Client: The target is the bacillithiol system redox-active protein YtxJ from Bacillales: MEAVNQLSTVEEWNAVHKLSEQKPVFVFKHSTRCPVSADAYDQYMSYLNKEPNAGVEYCLVLVVESRPVSNAIAETLSVKHESPQAILIKNGEAVWHTSHWRITKESLKENVK

The starting antibody Fv, numbered sequentially along each chain, is: VH: QVQLQQSGPGLVKPSGTLSLTCAVSGASITPGQLLSWVRQSPGRGLEWIGGITYRGNTYYSPSLKSRVTMSVDQPKNQFSLHLTSVTAADTAVYYCARYGYSSDYWGQGTLVTVSS VL: DIQLTQSPSSLSVSVGDRVTITCRASQALGNYPAWYQQKPGKAPKLLLYAIDKLASGVPSRFSGSGSGTDFTLTISSLQPEDFATYYCQHDSAPIFFGGGTKVEIK

In silico complex, binder last:
């Protein structure tokens, strides 16, 4: 299983945002209080367990527990907050994102490169 | 092969409830799918009514939200639509569909007439 | 709500013609548009997803392009079986369809 970098502080977010200038950064926004998010989380974990892209930095944000981080991501990337939400970042910009039932092993495999 | 088979009455009285069921064969209803209803009236385009996930989470068209209810029956591999307080404006061909990432499957369509 | 405007609303064309259909969204979304084909009396059929990816079994004469709010479907050389109505769909929550473009024989 690919390791997941959980972002709990805005400082940690800023570090991976800058890292996106060197390698793709993928962020999954998860709500532990939402059944829709649980489905997407299971898809993300299954993807990471089977065929992740080794060149990508994989991150997780718990949007209720780390609200400031969730807000900072939306503001910095100019991407409307959704939960669950998947965002691929290259050179400081969101190059792909999706949410809800669209977060699947198949969509992650095709887009997270 | 995945197939969607629709059932339900094709005639509904005004003020009544339109009720349709879609049975999925060839595959189970699973996470990552949206089980949807779409309608099309003569001379109009496609109108998405709403969708429901495997776990029962619903998404409804804002224009129909107050009158629509959907359900999923995982053991029977079926999902259903109920549209209340119907009028002649609800006369349409109703399709069920299963949306995935790169593929979709559609039912055969059911003409539902609301007699007025 | 997101509005999808297709143009033209209809086309009168001949076999072999290059056909271009456009779809404009009222706002930009990060979700990918899809394109559907529908023949009379039949359910819609997925042609393209994620802007430019062909659904299984769809001939290569169909292609898609676009970004932001503007997307196109192109049929490079129209075949007799391609006379149909074409819909764009923006893959959002909720889902929206364009008004359709009817492609008719000239």
């Amino acid at each position: 299983m690919e390791a997941v970098n959980q972002l709990s502080t805005v400082e940690e977010w800023n570090a991976v945002h800058k890292l996106s200038e060197q390698k793709p950064v993928f962020v999954f926004k998860h709500s532990t209080r939402c059944p829709v998010s649980a489905d997407a989380y299971d898809q993300y974990m299954s993807y990471l367990n089977k065929e992740p892209n080794a060149g990508v930095e994989y991150c997780l944000v718990l949007v209720v527990e780390s609200r400031p981080v969730s807000n900072a991501i939306a503001e910095t990337l100019s991407v409307k907050h959704e939960s669950p939400q998947a965002i691929l970042i290259k050179n400081g910009e969101a190059v792909w994102h999706t949410s809800h039932w669209r977060i699947t092993k198949e969509s992650l495999k095709e887009n997270v490169k | 092969q995945v197939q969607l088979q629709q059932s339900g009455p094709g005639l509904v009285k005004p003020s009544g409830t339109l009720s349709l069921t879609c049975a999925v064969s060839g595959a189970s209803i699973t996470p990552g799918q949206l089980l949807s209803w779409v309608r099309q009236s003569p001379g109009r385009g496609l109108e998405w009514i709403g969708g429901i996930t495997y776990r029962g989470n619903t998404y409804y068209s804002p224009s129909l939200k107050s009158r629509v209810t959907m359900s999923v029956d995982q053991p029977k591999n079926q999902f259903s639509l109920h549209l209340t307080s119907v009028t002649a404006a609800d006369t349409a061909v109703y399709y069920c569909a299963r949306y995935g990432y790169s593929s979709d499957y559609w039912g055969q369509g059911t003409l539902v007439t609301v007699s007025s | 709500d997101i509005q999808l405007t297709q143009s033209p609303s209809s086309l009168s064309v001949s076999v072999g013609d290059r056909v271009t259909i456009t779809c404009r969204a009222s706002q930009a979304l990060g979700n990918y548009p899809a394109w559907y084909q529908q023949k009379p009396g039949k359910a819609p059929k997925l042609l393209l997803y994620a802007i430019d990816k062909l659904a299984s079994g769809v001939p290569s004469r169909f292609s898609g392009s676009g970004s932001g709010t503007d997307f196109t479907l192109t049929i490079s050389s129209l075949q007799p079986e391609d006379f149909a109505t074409y819909y764009c769909q923006h893959d959002s929550a909720p889902i929206f369809f364009g008004g359709g473009t009817k492609v008719e024989i000239k």

Consultant: All structures and outcomes here are predictions from modeled complexes, not measurements.

Client: What happens with light-chain Ser92 to Lys? The serine grazes target Trp101.

Consultant: It ranks worse, so the starting design remains the incumbent. No reliable binding pose emerges, leaving the reason unclear.

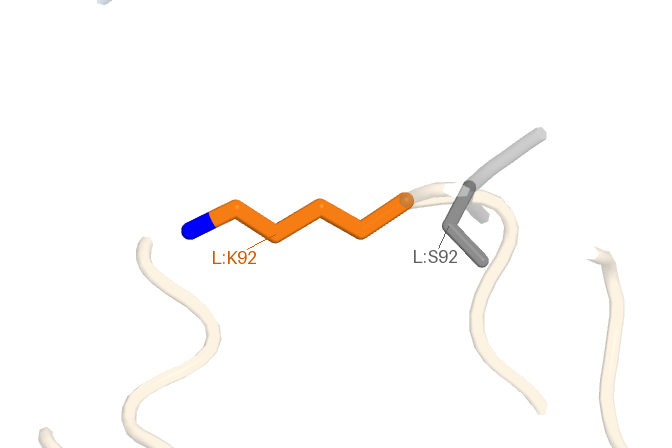
Light-chain Ser92 to Lys, with no target residue close enough to draw; close-ups show old side chains gray, new ones orange and target residues blue. Here and below, any dashes link polar atoms that lie close in one sampled model; only those that persist from model to model count as bonds in the text.

Client: And heavy-chain Gly32 to Lys? The glycine lightly touches target Trp101 and Thr104.

Consultant: Computed binding goes down, and the pose is uncertain. This CDR-H1 position may have little room for a side chain.

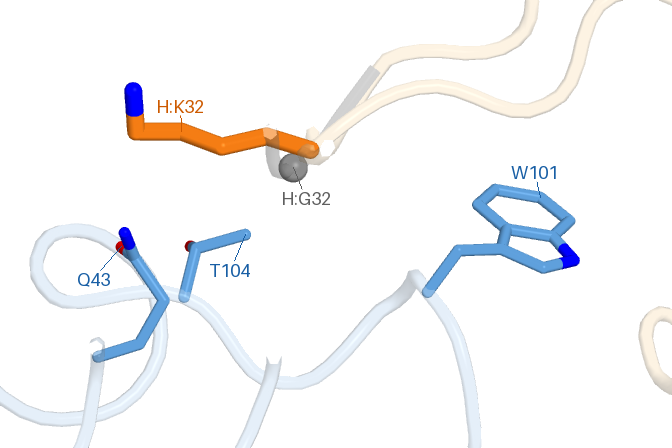
Heavy-chain Gly32 to Lys, with target Gln43, Trp101 and Thr104.

Client: Light-chain Asp91, in CDR-L3, forms a salt bridge with target Arg102. What if it becomes Gly?

Consultant: That ranks better and becomes the incumbent. Gly91 hydrogen-bonds to Arg102 through its backbone. Heavy-chain Asn57 gains a hydrogen bond to target Asp39, and light-chain Asn31 reaches target Trp96, though some other contacts disappear. Removing the side chain may let the loops settle in a way that outweighs the salt bridge.

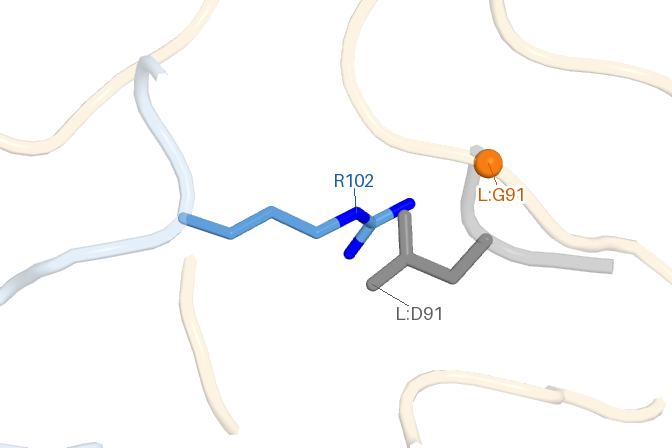
Light-chain Asp91 to Gly, with target Arg102.

Client: What about heavy-chain Tyr101 to Gln? The tyrosine lies against target Glu106, Ser107 and Glu110 and hydrogen-bonds to Asn111.

Consultant: The calculation strongly disfavors it and finds no dependable pose. Glutamine can hydrogen-bond, but probably cannot replace the broad ring covering this helix.

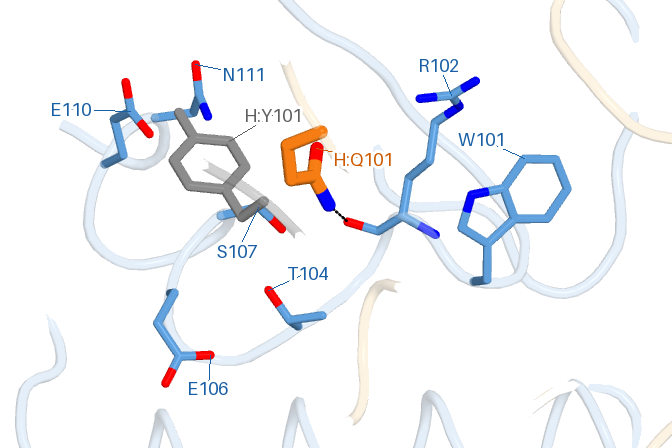
Heavy-chain Tyr101 to Gln, with target Glu106, Ser107, Glu110 and Asn111.

Client: The next step pairs heavy-chain Thr53 to Ile with light-chain Leu29 to Val. The old residues only brush target Asp39 and His97, respectively.

Consultant: The pair ranks far worse, without a trustworthy pose. Such faint contacts explain little, and neither substitution can be singled out.

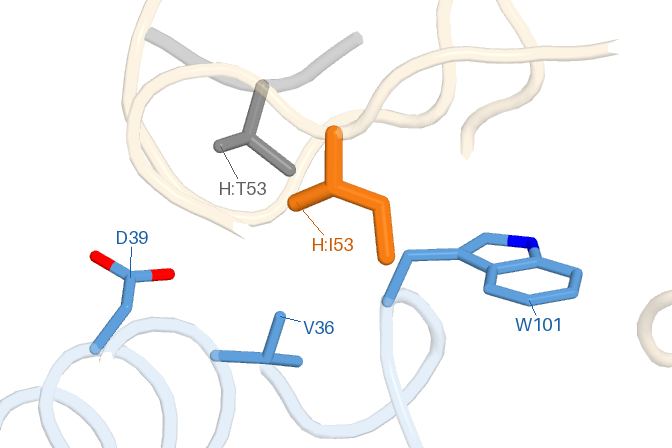
Heavy-chain Thr53 to Ile, with target Val36, Asp39 and Trp101.

Client: How about heavy-chain Tyr99 to Glu with light-chain Ser92 to Arg? Tyr99 rests on target Trp101, while Ser92 now hydrogen-bonds to target Ser99, His100 and Trp101.

Consultant: This is expected to hurt considerably, and the model cannot place the antibody convincingly. As with lysine, a long cation may fit poorly at position 92, but the glutamate could also contribute.

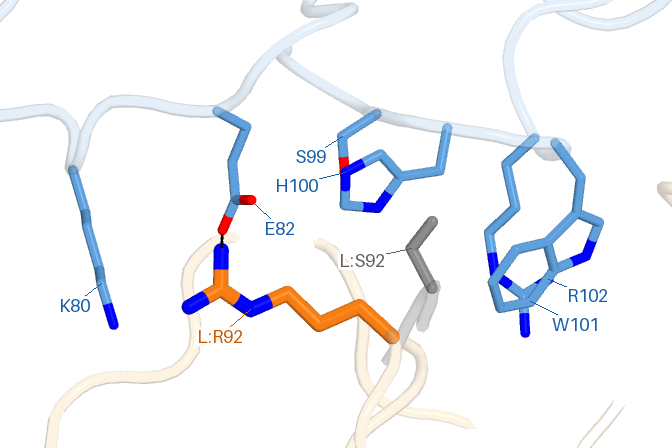
Light-chain Ser92 to Arg, with target Ser99, His100, Trp101 and Arg102.

Client: Consider heavy-chain Leu34 to Met and Tyr59 to Lys. The leucine contacts target Trp101, and the tyrosine contacts Val36 and His100.

Consultant: Together they rank worse, and the pose shifts. Met34 touches target Pro35, Val36 and Trp101, while Lys59 touches Trp101 and forms a salt bridge with Asp39. These contacts apparently do not make up for the previous fit.

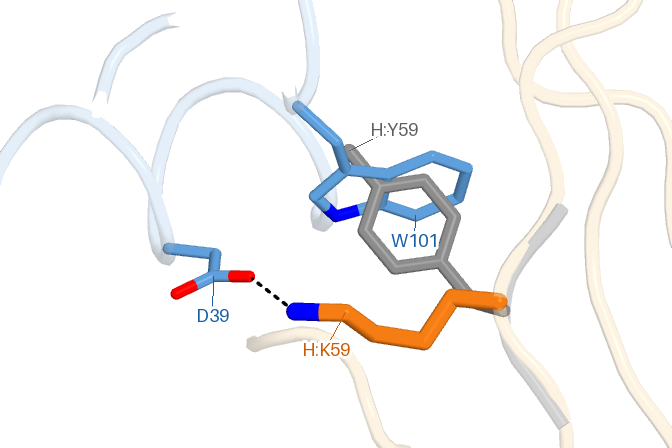
Heavy-chain Tyr59 to Lys, with target Asp39 and Trp101.

Client: And light-chain Gly30 to Tyr, where the glycine skims target His97?

Consultant: Computed binding falls sharply, with no settled pose. The ring may crowd the target, or CDR-L1 may need glycine's backbone freedom.

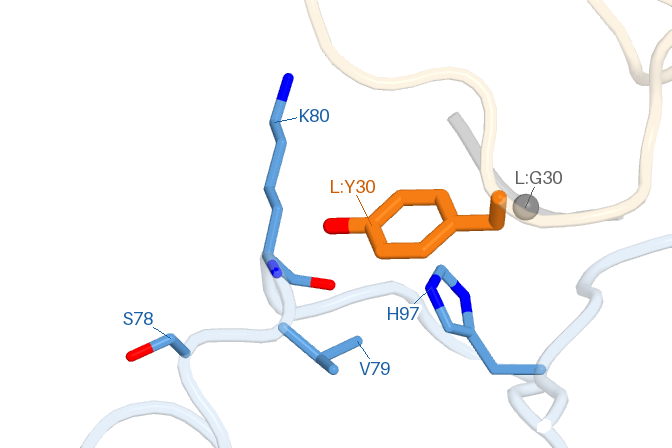
Light-chain Gly30 to Tyr, with target Val79, Lys80 and His97.

Client: What of heavy-chain Gly100 to Ser with light-chain Asn31 to Phe? Gly100 grazes target Trp101, and Asn31 leans on Trp96.

Consultant: The calculation favors the pair, making it the incumbent. Phe31 spreads over target Val95, Trp96 and His97, forming a backbone-to-backbone hydrogen bond with His97, while Ser100 makes no lasting contact. An aromatic ring plausibly suits this strand, though the step does not isolate its effect.

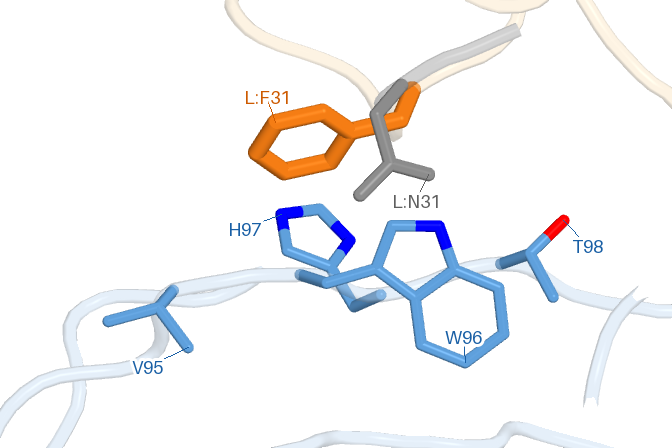
Light-chain Asn31 to Phe, with target Val95, Trp96, His97 and Thr98.

Client: Next comes heavy-chain Leu34 to Phe with light-chain Leu29 to Ser. The first leucine sits against target Trp101; the second hardly touches His97.

Consultant: That ranks much worse. Phe34 still meets Trp101, and Ser29 brushes target Glu82. CDR-L1 gains contacts, but the heavy chain loses some with target Val36, His100 and Glu110, suggesting that one chain gains at the other's expense.

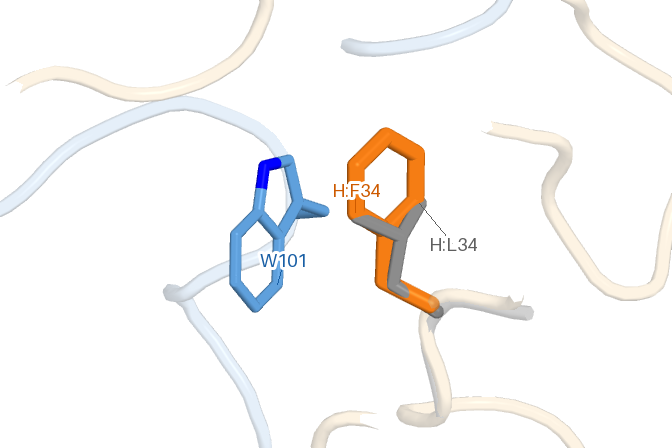
Heavy-chain Leu34 to Phe, with target Trp101.

Client: What about light-chain Tyr32 to His and Gly91 to Thr? Tyr32 contacts target Thr98 and Arg102 and hydrogen-bonds to Ser99; Gly91's backbone bonds to Arg102.

Consultant: They are strongly disfavored by the calculation and yield no reliable pose. A smaller ring at 32 or added bulk at 91 could disturb the fit around Arg102.

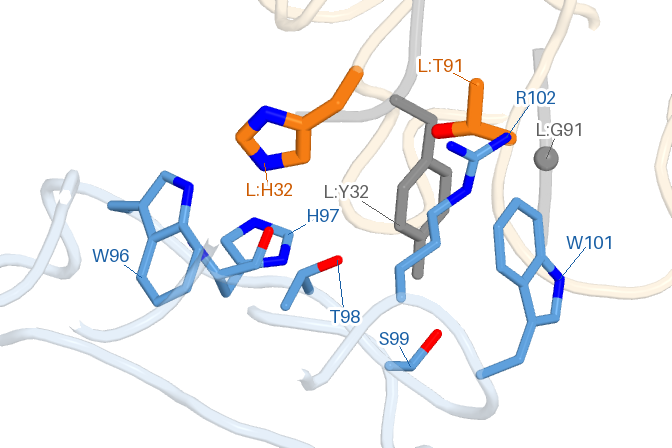
Light-chain Tyr32 to His and Gly91 to Thr, with target Thr98, Ser99 and Arg102.

Client: Suppose light-chain Phe31 returns to Asn and Gly91 to Asp. Currently they hold target Val95 through His97 and Arg102, respectively.

Consultant: Computed binding drops steeply. Asp91 regains its salt bridge, but Asn31 trades the broad strand contact for a hydrogen bond to target Thr98, and light-chain Ser92 loses its bonds to target His100 and Trp101. Close packing seems more valuable here than the charge pair.

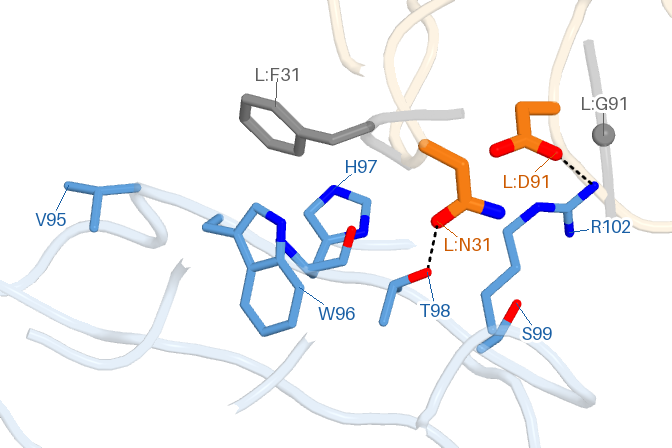
Light-chain Phe31 to Asn and Gly91 to Asp, with target Val95 through Ser99 and Arg102.

Client: And light-chain Pro94 to Gly? The proline has no consistent target contact.

Consultant: It is expected to hurt badly, and the pose becomes uncertain. Contacts don't explain this; proline's rigidity may hold CDR-L3 in shape.

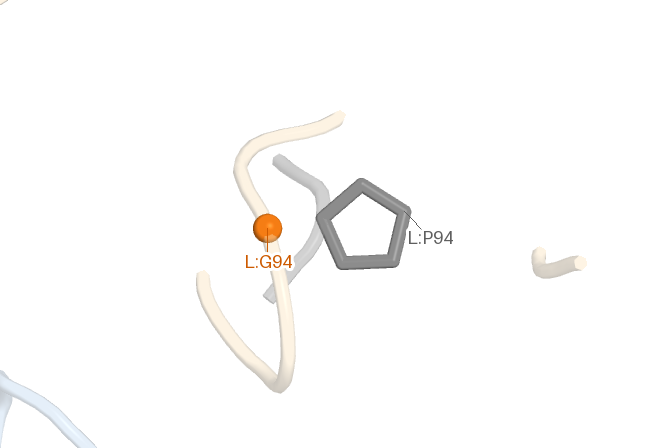
Light-chain Pro94 to Gly, with no target residue close enough to draw.

Client: How do heavy-chain Asn57 to Thr and Tyr99 to Asp fare? Asn57 touches target Val36 and hydrogen-bonds to Asp39 and Pro35's backbone; Tyr99 rests on Trp101.

Consultant: They are expected to help and are carried forward as the incumbent. Thr57 keeps the Val36 contact, which suits its methyl group, while Asp99 only grazes Trp101. Despite several lost contacts, heavy-chain Tyr59 gains a hydrogen bond to target His100, and light-chain Tyr49 one to Glu110. The benefit may come from this wider adjustment, and neither substitution alone can be credited.

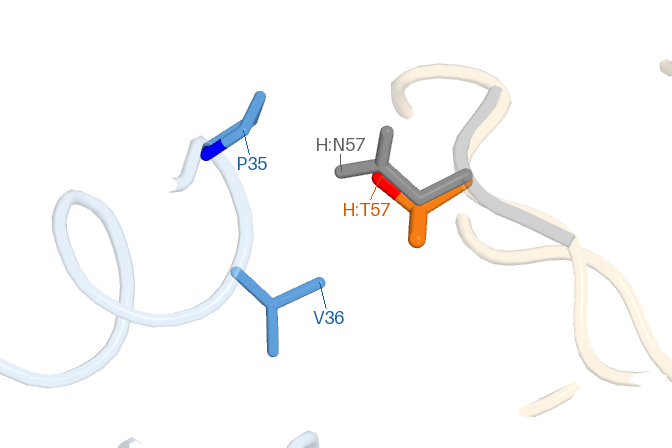
Heavy-chain Asn57 to Thr, with target Pro35 and Val36.

Client: Heavy-chain Arg55 lies against target Asp39 and forms a salt bridge with it. What about Ser?

Consultant: Computed binding goes down. Serine only brushes Pro35 and Asp39, and heavy-chain Tyr59 loses its bond to target His100. This salt bridge appears useful, and serine has neither the reach nor the charge for it.

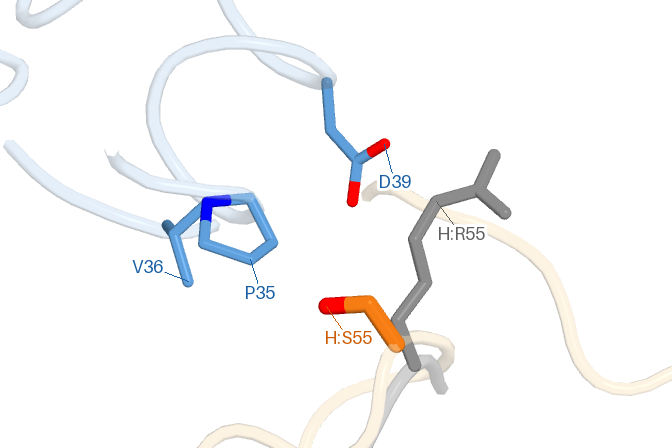
Heavy-chain Arg55 to Ser, with target Pro35, Val36 and Asp39.

Client: And heavy-chain Gly32 to Asn? The glycine still skims target Trp101 and Thr104.

Consultant: The calculation disfavors it. Asn32 hydrogen-bonds to target Gln43 and contacts Thr104, but heavy-chain Tyr59 no longer nestles against target His100, nor light-chain Tyr49 against Glu110. As with lysine, a side chain here may disturb the overall fit.

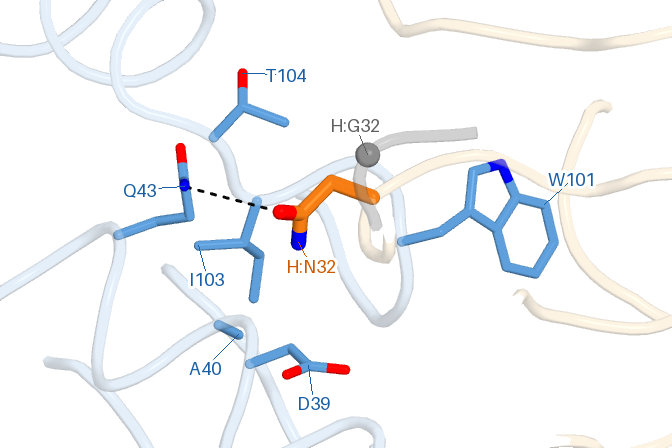
Heavy-chain Gly32 to Asn, with target Gln43, Trp101 and Thr104.

Client: What about light-chain Phe31 to Trp with Ser92 to Arg? Phe31 covers target Val95 through His97, and Ser92 now hydrogen-bonds to Glu82 and Arg102.

Consultant: This step ranks far worse. Trp31 covers the same residues. Arg92 forms a salt bridge with target Glu82 but approaches the positively charged Lys80. Repulsion would fit the other basic substitutions at 92, though tryptophan's bulk may also matter.

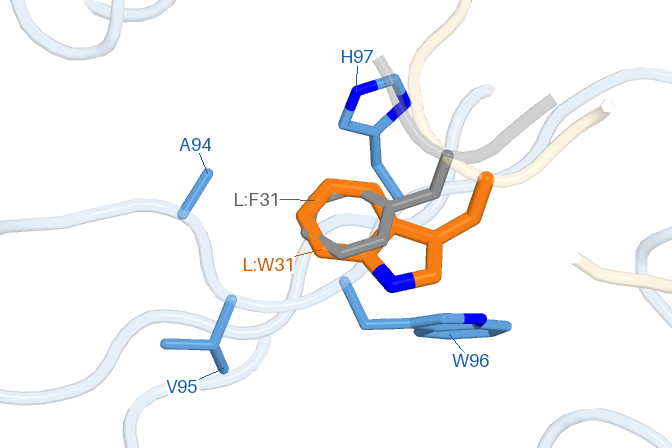
Light-chain Phe31 to Trp, with target Ala94 through His97.

Client: And heavy-chain Gly32 to Ala with Leu34 to Ile? Gly32 grazes target Trp101 and Thr104, and Leu34 presses on Trp101.

Consultant: Computed binding goes down sharply, with no dependable pose. Either an added methyl or altered branching might upset CDR-H1 beside Trp101.

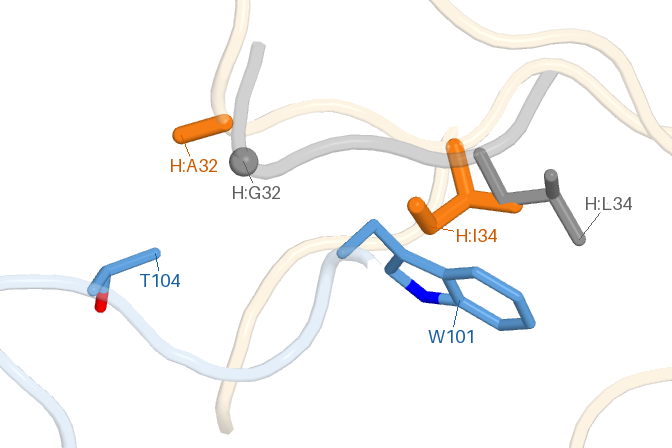
Heavy-chain Gly32 to Ala and Leu34 to Ile, with target Trp101 and Thr104.

Client: Which design is best overall?

Consultant: The incumbent carrying light-chain Asn31 to Phe and Asp91 to Gly, plus heavy-chain Asn57 to Thr, Tyr99 to Asp and Gly100 to Ser. It ranks far better than the start, with a confidently predicted interface: VH: QVQLQQSGPGLVKPSGTLSLTCAVSGASITPGQLLSWVRQSPGRGLEWIGGITYRGTTYYSPSLKSRVTMSVDQPKNQFSLHLTSVTAADTAVYYCARDSYSSDYWGQGTLVTVSS VL: DIQLTQSPSSLSVSVGDRVTITCRASQALGFYPAWYQQKPGKAPKLLLYAIDKLASGVPSRFSGSGSGTDFTLTISSLQPEDFATYYCQHGSAPIFFGGGTKVEIK

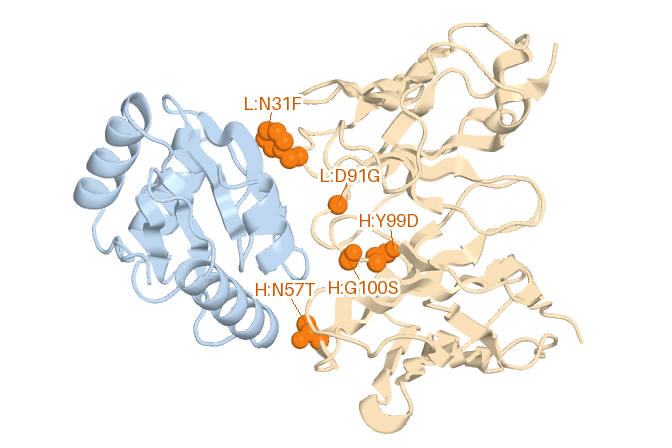
The final complex, with the target pale blue, the binder pale orange and side chains differing from the start as orange spheres.

Client: So what does this target want from a binder?

Consultant: The predictions favor hydrophobic side chains around target Trp101, supplied by heavy-chain Leu34 and Tyr59 and light-chain Ala93 and Ile95. They favor aromatic cover of the target's Val95 to Ser99 strand by light-chain Phe31 and Tyr32, and heavy-chain Tyr101 against the helix carrying Ser107 and Asn111.

Target Asp39 suits a long cation, heavy-chain Arg55, and Val36 accepts the compact heavy-chain Thr57. Light-chain Tyr49 and Lys53 provide polar partners for target Glu110. At target Arg102, the calculation prefers backbone hydrogen bonds from light-chain Gly91 and Ser92 to a salt bridge from position 91.

It disfavors basic residues at light-chain 92, side chains at heavy-chain 32, bulk at light-chain 30 and loss of light-chain Pro94. Replacements for heavy-chain Leu34 and light-chain Leu29 also rank worse, although they only ever appear alongside another substitution.